# Design review: a minibinder against a glycosyl transferase family 28 protein

The target is a glycosyl transferase family 28 C-terminal domain-containing protein from Bacillota. The site is largely helical, with aromatic and aliphatic side chains among charged residues and loops.

Target sequence: MIFVTVGTHEQGMNRLFIELDKLVEKGQITDEIFAQIGYSNYIPRNYKSKKMIGYDEMDENMRKSDIVITHGGPGSIFHPLKYNKVPIVVPRNPEFNEHVDNHQILFTKRLDENSKVIGVYDIENLDETIRNYNELSKKCNNYSSSKNEFIKKFDKAVLEIM

Starting binder, 77 residues in four helices: MSPEQQANEILLKLMEGASLVEILRDVKALAEDEEELREILAELREGFKEAEPTAGGYAEVLYHVLKKAFKKAEERQ

All structures are predicted, and every outcome comes from comparing computed interfaces rather than from measurement. Each variant is built on and judged against the incumbent, the best design so far.

## 1. Position 8

Binder asparagine 8, which rests against target Phe107, changes to phenylalanine. The variant ranks better and becomes the incumbent. The ring keeps that contact and reaches target Pro74 and Phe78, probably burying more nonpolar surface in this background.

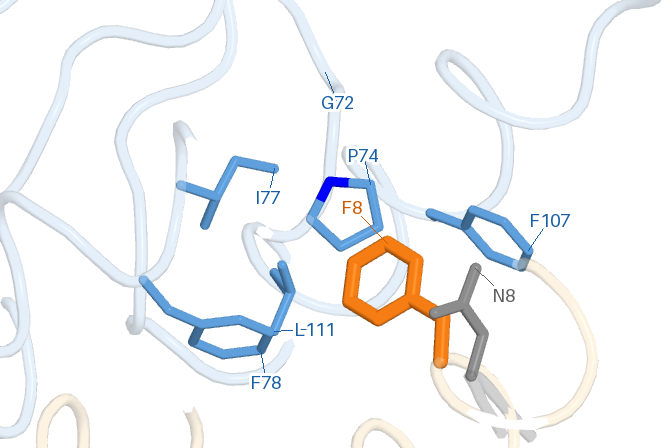
Asparagine 8 (gray) to phenylalanine (orange), with target Pro74, Phe78 and Phe107 in blue. Dashes in these pictures mark polar contacts in a single prediction; the text goes by what most predictions agree on, which may be fewer bonds.

## 2. Positions 55 and 60

Alanine 55 changes to glutamine and glutamate 60 to leucine. Ala55 shares a backbone hydrogen bond with target Tyr143, while Glu60 forms a salt bridge with target Lys82.

The pair ranks far better and is carried forward. Gln55 keeps the backbone bond and adds a hydrogen bond to target Lys116, and Leu60 lies against target Phe78 and Lys82. Either gain could outweigh the lost salt bridge.

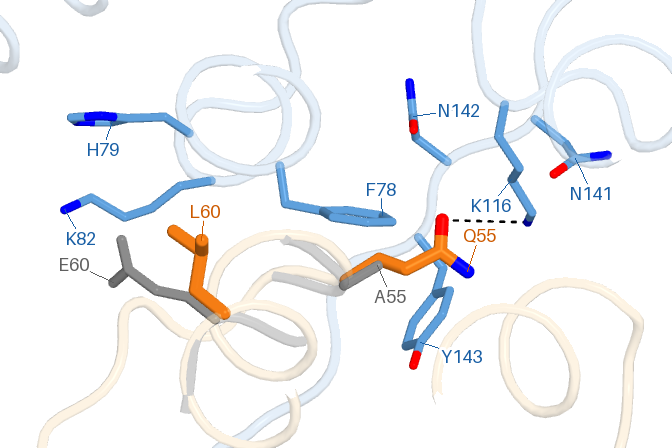
Glutamate 60 to leucine and alanine 55 to glutamine, with target Phe78, Lys82, Lys116 and Tyr143.

## 3. Positions 8 and 20

This variant takes phenylalanine 8 to leucine and leucine 20 to methionine. Phe8 touches target Pro74, Phe78, Phe107 and Leu111; Leu20 meets target Phe150, Lys153 and Phe154.

Together they are expected to hurt, so the incumbent stays. Leu8 loses target Phe78 and Leu111, and Met20 trades target Lys153 for Ala157. Poorer packing at either position may be responsible.

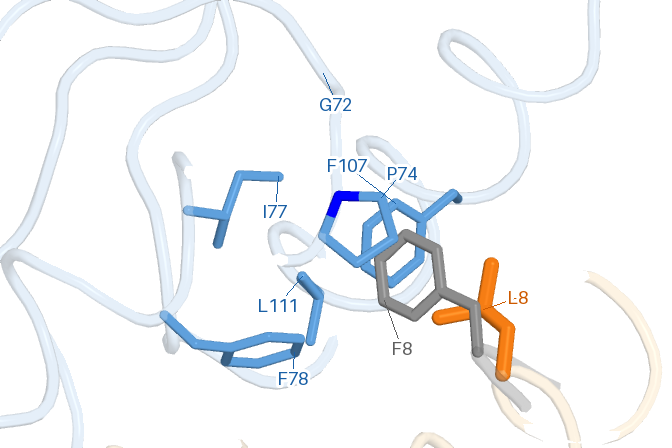
Phenylalanine 8 to leucine, with target Pro74, Phe78, Phe107 and Leu111.

## 4. Position 25

Arginine 25, which only grazes target Glu160 and Ile161, changes to histidine. The ranking hardly moves, and arginine stays. His25 settles against target Ile161, a contact that may be too peripheral to matter.

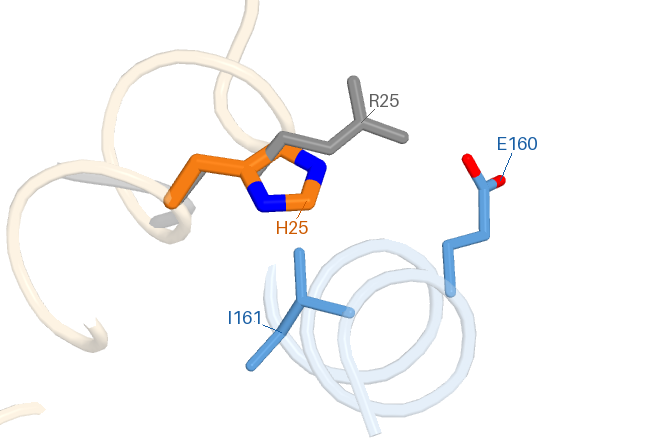
Arginine 25 to histidine, with target Glu160 and Ile161.

## 5. Positions 25 and 56

The same arginine 25 changes to phenylalanine, alongside glycine 56 to phenylalanine. Gly56 makes only glancing contact with target Phe78, Leu81 and Lys82.

This variant ranks far worse and is dropped. Phe25 meets target Ile161, and Phe56 meets target Leu81, Lys116 and Asn142, while contacts elsewhere with target Tyr83, Leu111 and Asn114 are lost. A ring in glycine's place may push the surfaces apart, though its effect is not isolated.

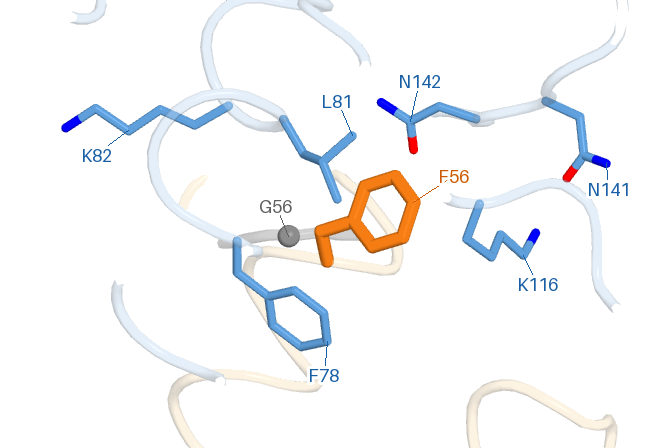
Glycine 56 to phenylalanine, with target Leu81, Lys116 and Asn142.

## 6. Position 11

Leucine 11, seated against target Phe78, changes to arginine. The substitution is expected to hurt badly and is not kept. Arg11 still touches that ring, but binder Gln5 loses its hydrogen bonds to target Asp101 and His103. The likely cost is placing a charge in nonpolar surroundings.

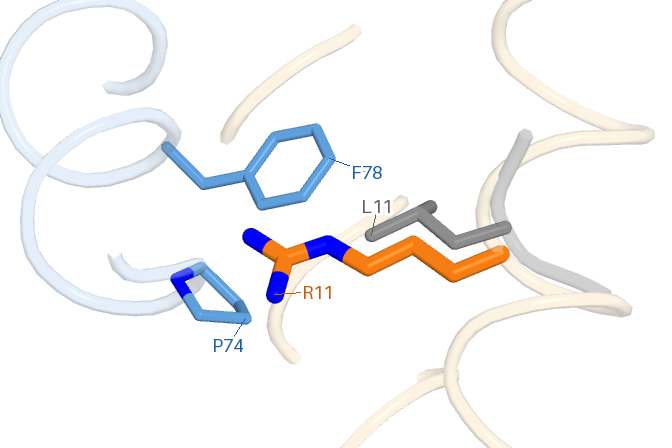
Leucine 11 to arginine, with target Pro74 and Phe78.

## 7. Positions 4 and 48

Glutamate 4, with no consistent target contact, changes to valine, and phenylalanine 48, lying against target Phe150 and Phe154, to tyrosine. The result ranks about level with the incumbent, which stays. Val4 remains unengaged and Tyr48 keeps both aromatic partners, suggesting room for a hydroxyl.

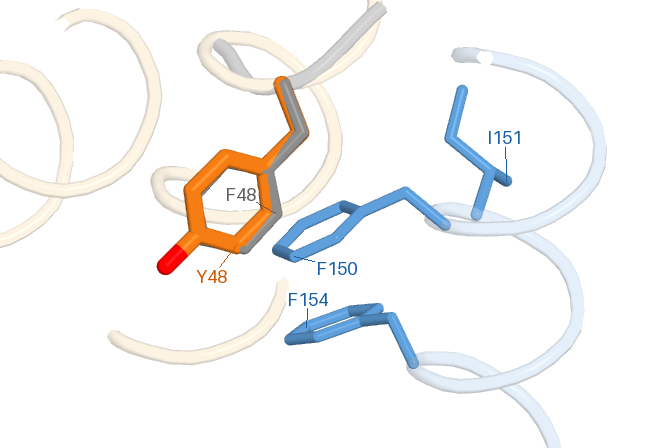
Phenylalanine 48 to tyrosine, with target Phe150 and Phe154.

## 8. Positions 55 and 60

Glutamine 55 changes to leucine and leucine 60 to glutamine. Gln55 hydrogen-bonds to target Lys116 and Tyr143, while Leu60 covers target Phe78 and Lys82.

The swap ranks far worse and is discarded. Leu55 touches the same partners without either hydrogen bond, and Gln60 scarcely reaches the target. This suggests a polar preference at 55, a nonpolar one at 60, or both.

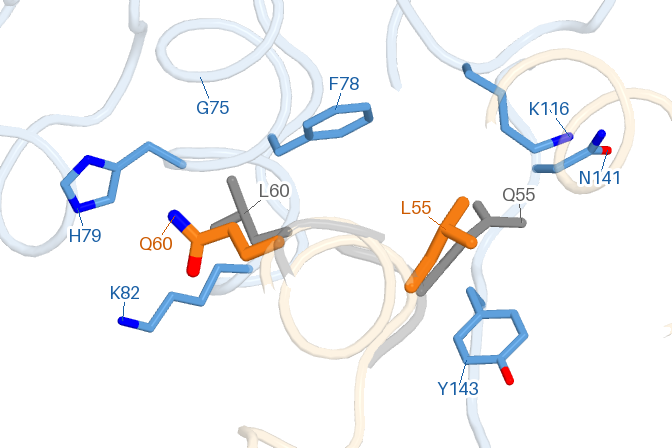
Leucine 60 to glutamine and glutamine 55 to leucine, with target Phe78, Lys82, Lys116 and Tyr143.

## 9. Positions 8 and 50

Phenylalanine 8 returns to asparagine, and glutamate 50 changes to arginine. Phe8 spans the nonpolar patch around target Phe107, whereas Glu50 just brushes target Lys147.

Little change is expected, and the incumbent stands. Asn8 retains only target Phe107, and Arg50 stays marginal. The contacts do not explain why losing the ring is tolerated; its value may depend on context, or Arg50 may compensate.

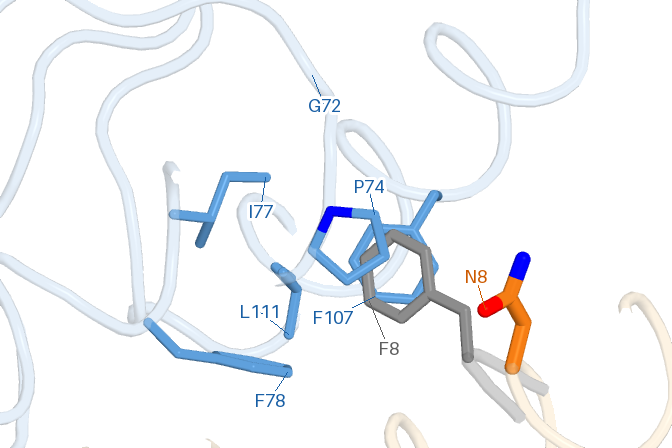
Phenylalanine 8 to asparagine, with target Pro74, Phe78 and Phe107.

## 10. Positions 5 and 41

Glutamine 5, hydrogen-bonded to target Asp101 and His103, changes to asparagine, and leucine 41, against target Val158, to tryptophan. The combination ranks worse and is set aside.

The shorter Asn5 misses target Asp101. Trp41 gains target Ile161, but binder Leu24 loses it, and binder Glu34 and Arg38 lose target Met162. Crowding by the indole or the missing bond could explain the decline.

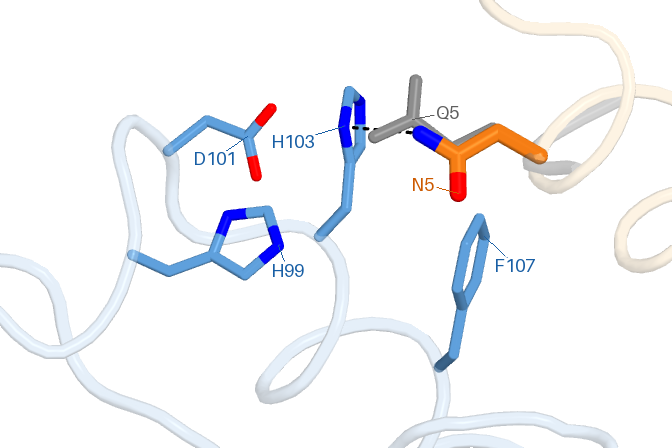
Glutamine 5 to asparagine, with target Asp101 and His103.

## 11. Positions 14 and 69

Leucine 14 changes to phenylalanine and alanine 69 to valine; neither original residue consistently touches the target. The pair is expected to help, and both enter the incumbent.

Phe14 reaches target Phe150, while Val69 stays off the interface. Binder Tyr63 gains target Gly75 and Phe78 as binder Phe8 loses the latter. The new aromatic contact is a plausible cause, although Val69 could act within the binder.

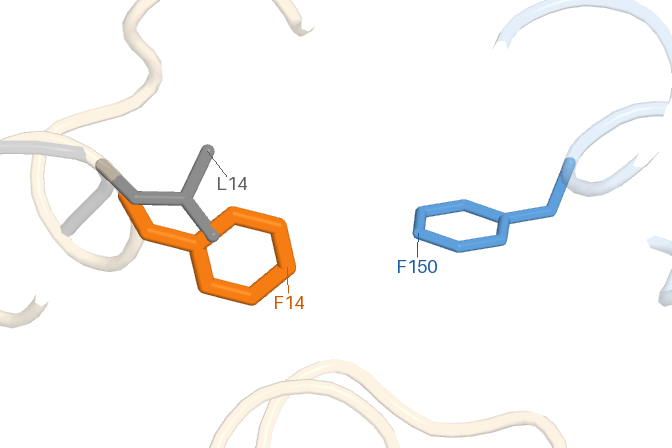
Leucine 14 to phenylalanine, with target Phe150.

## 12. Positions 8 and 49

Phenylalanine 8, now against target Pro74 and Phe107, changes to valine, and lysine 49 to glutamine. Lys49 touches target Ile151 and hydrogen-bonds through its backbone to target Lys147.

The variant ranks about the same and is not adopted. Val8 keeps only target Phe107, while Gln49 preserves both interactions, which apparently need no positive charge.

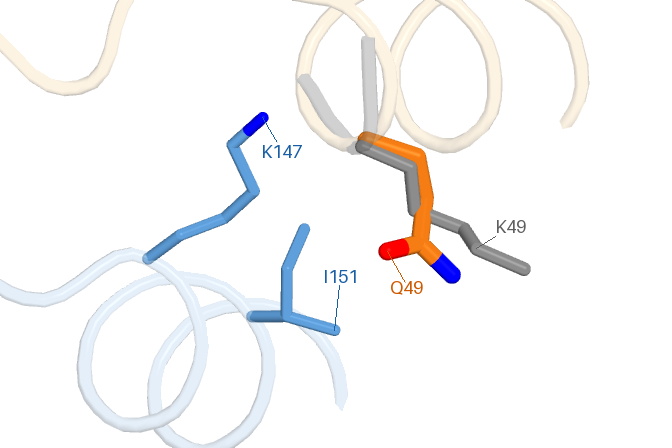
Lysine 49 to glutamine, with target Lys147 and Ile151.

## 13. Position 45

Arginine 45, which leans on target Phe154 and forms a salt bridge with target Asp155, changes to glutamate. The reversal ranks worse, so arginine remains. Glu45 still meets the ring but puts a negative charge near the aspartate, probably turning attraction into repulsion.

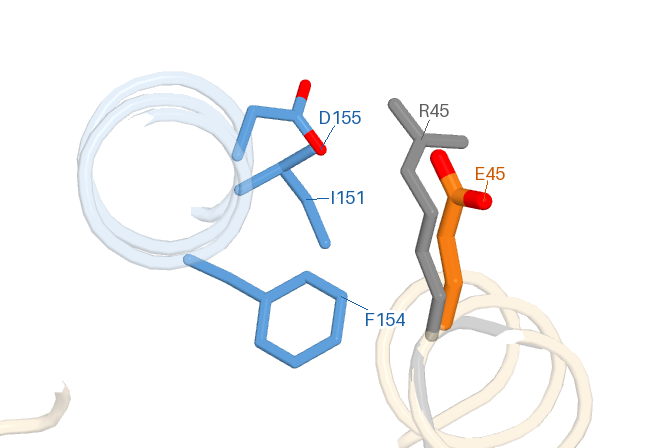
Arginine 45 to glutamate, with target Phe154 and Asp155.

## 14. Positions 48 and 49

Phenylalanine 48 changes to isoleucine and lysine 49 to tryptophan. Phe48 contacts target Phe150 and Phe154, and Lys49 engages target Lys147 and Ile151.

These substitutions are expected to hurt, and neither is kept. Both positions retain their partners and add packing, yet binder Leu60 and Tyr63 lose contacts around target Gly75. The altered shapes may shift how the binder sits.

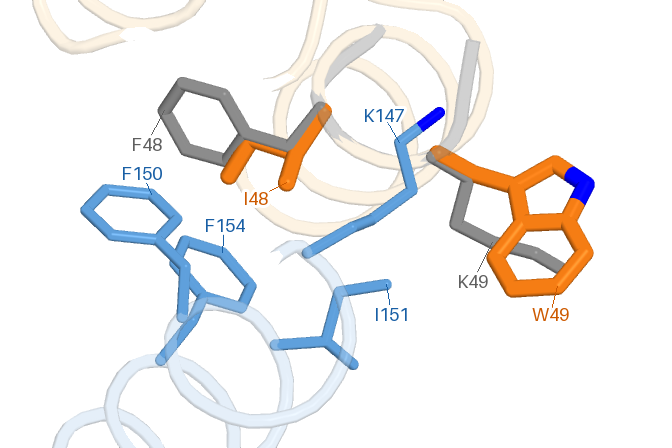
Phenylalanine 48 to isoleucine and lysine 49 to tryptophan, with target Lys147, Phe150, Ile151 and Phe154.

## 15. Positions 15 and 52

Methionine 15 changes to valine and glutamate 52 to aspartate. Met15 reaches target Phe78, Leu111 and Lys116; Glu52 lies along target Lys82 and Tyr83.

The variant ranks worse, leaving the incumbent in place. Val15 loses target Leu111 and Asp52 loses target Tyr83, so reach probably matters at one or both positions.

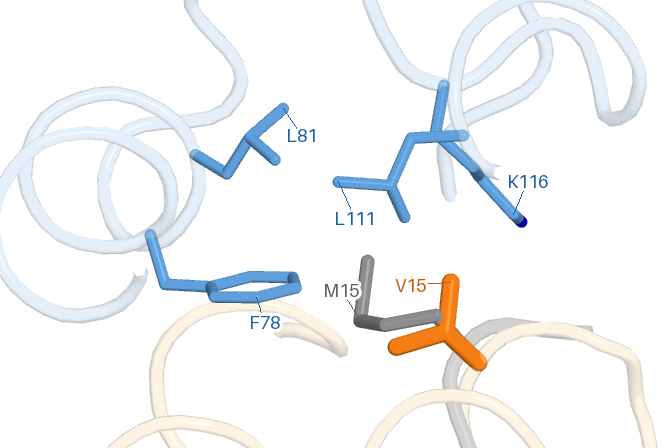
Methionine 15 to valine, with target Phe78, Leu111 and Lys116.

## 16. Positions 52 and 56

Glutamate 52, beside target Lys82 and Tyr83, changes to isoleucine, and glycine 56, which skims the same target helix, to valine. The pair ranks far worse and is rejected.

Ile52 nearly loses touch with the target. Val56 contacts target Phe78, Leu81 and Asn142, while binder Thr54 loses its hydrogen bond to the target Lys82 backbone. Bulk at 56 again looks disruptive, though Ile52 may contribute.

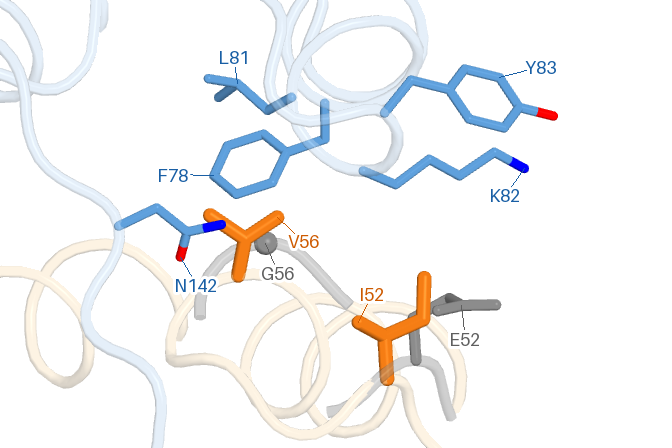
Glycine 56 to valine and glutamate 52 to isoleucine, with target Phe78, Leu81, Lys82, Tyr83 and Asn142.

## The resulting design and what the target favors

The best design is variant 11, combining asparagine 8 to phenylalanine, leucine 14 to phenylalanine, alanine 55 to glutamine, glutamate 60 to leucine and alanine 69 to valine. It ranks far better than the start, and its interface is predicted with confidence.

Final sequence: MSPEQQAFEILLKFMEGASLVEILRDVKALAEDEEELREILAELREGFKEAEPTQGGYALVLYHVLKKVFKKAEERQ

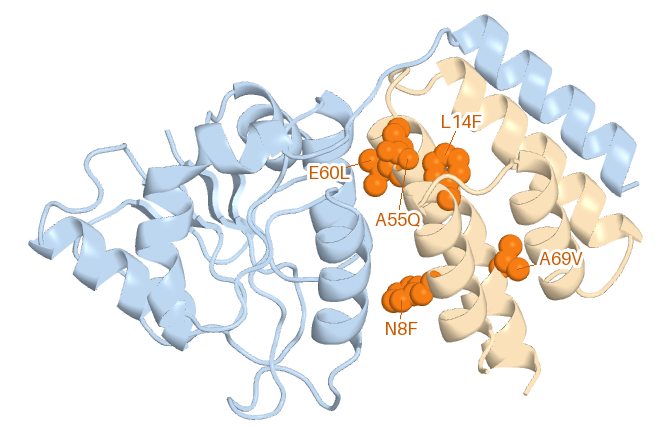
The final complex, with the target pale blue, the binder pale orange and side chains differing from the start as orange spheres.

The predictions favor nonpolar cover over two target patches. Binder Phe8, Leu11, Leu12, Met15, Leu60 and Tyr63 cover the region around target Phe78 and Phe107, although position 8 accepts smaller residues in some combinations. Binder Phe14, Leu20, Leu24, Leu41 and an aromatic residue at 48 line the target helix bearing Phe150, Phe154 and Val158.

Around these patches, the predictions favor a positive residue at binder position 45, facing target Asp155, and a hydrogen-bonding glutamine at 55, near target Lys116, in combination with Leu60. They disfavor arginine at binder position 11 and glutamate at 45. On the weaker evidence of paired substitutions, they also favor keeping glycine at 56 and avoiding extra bulk at 41 or shorter side chains at 15 and 52.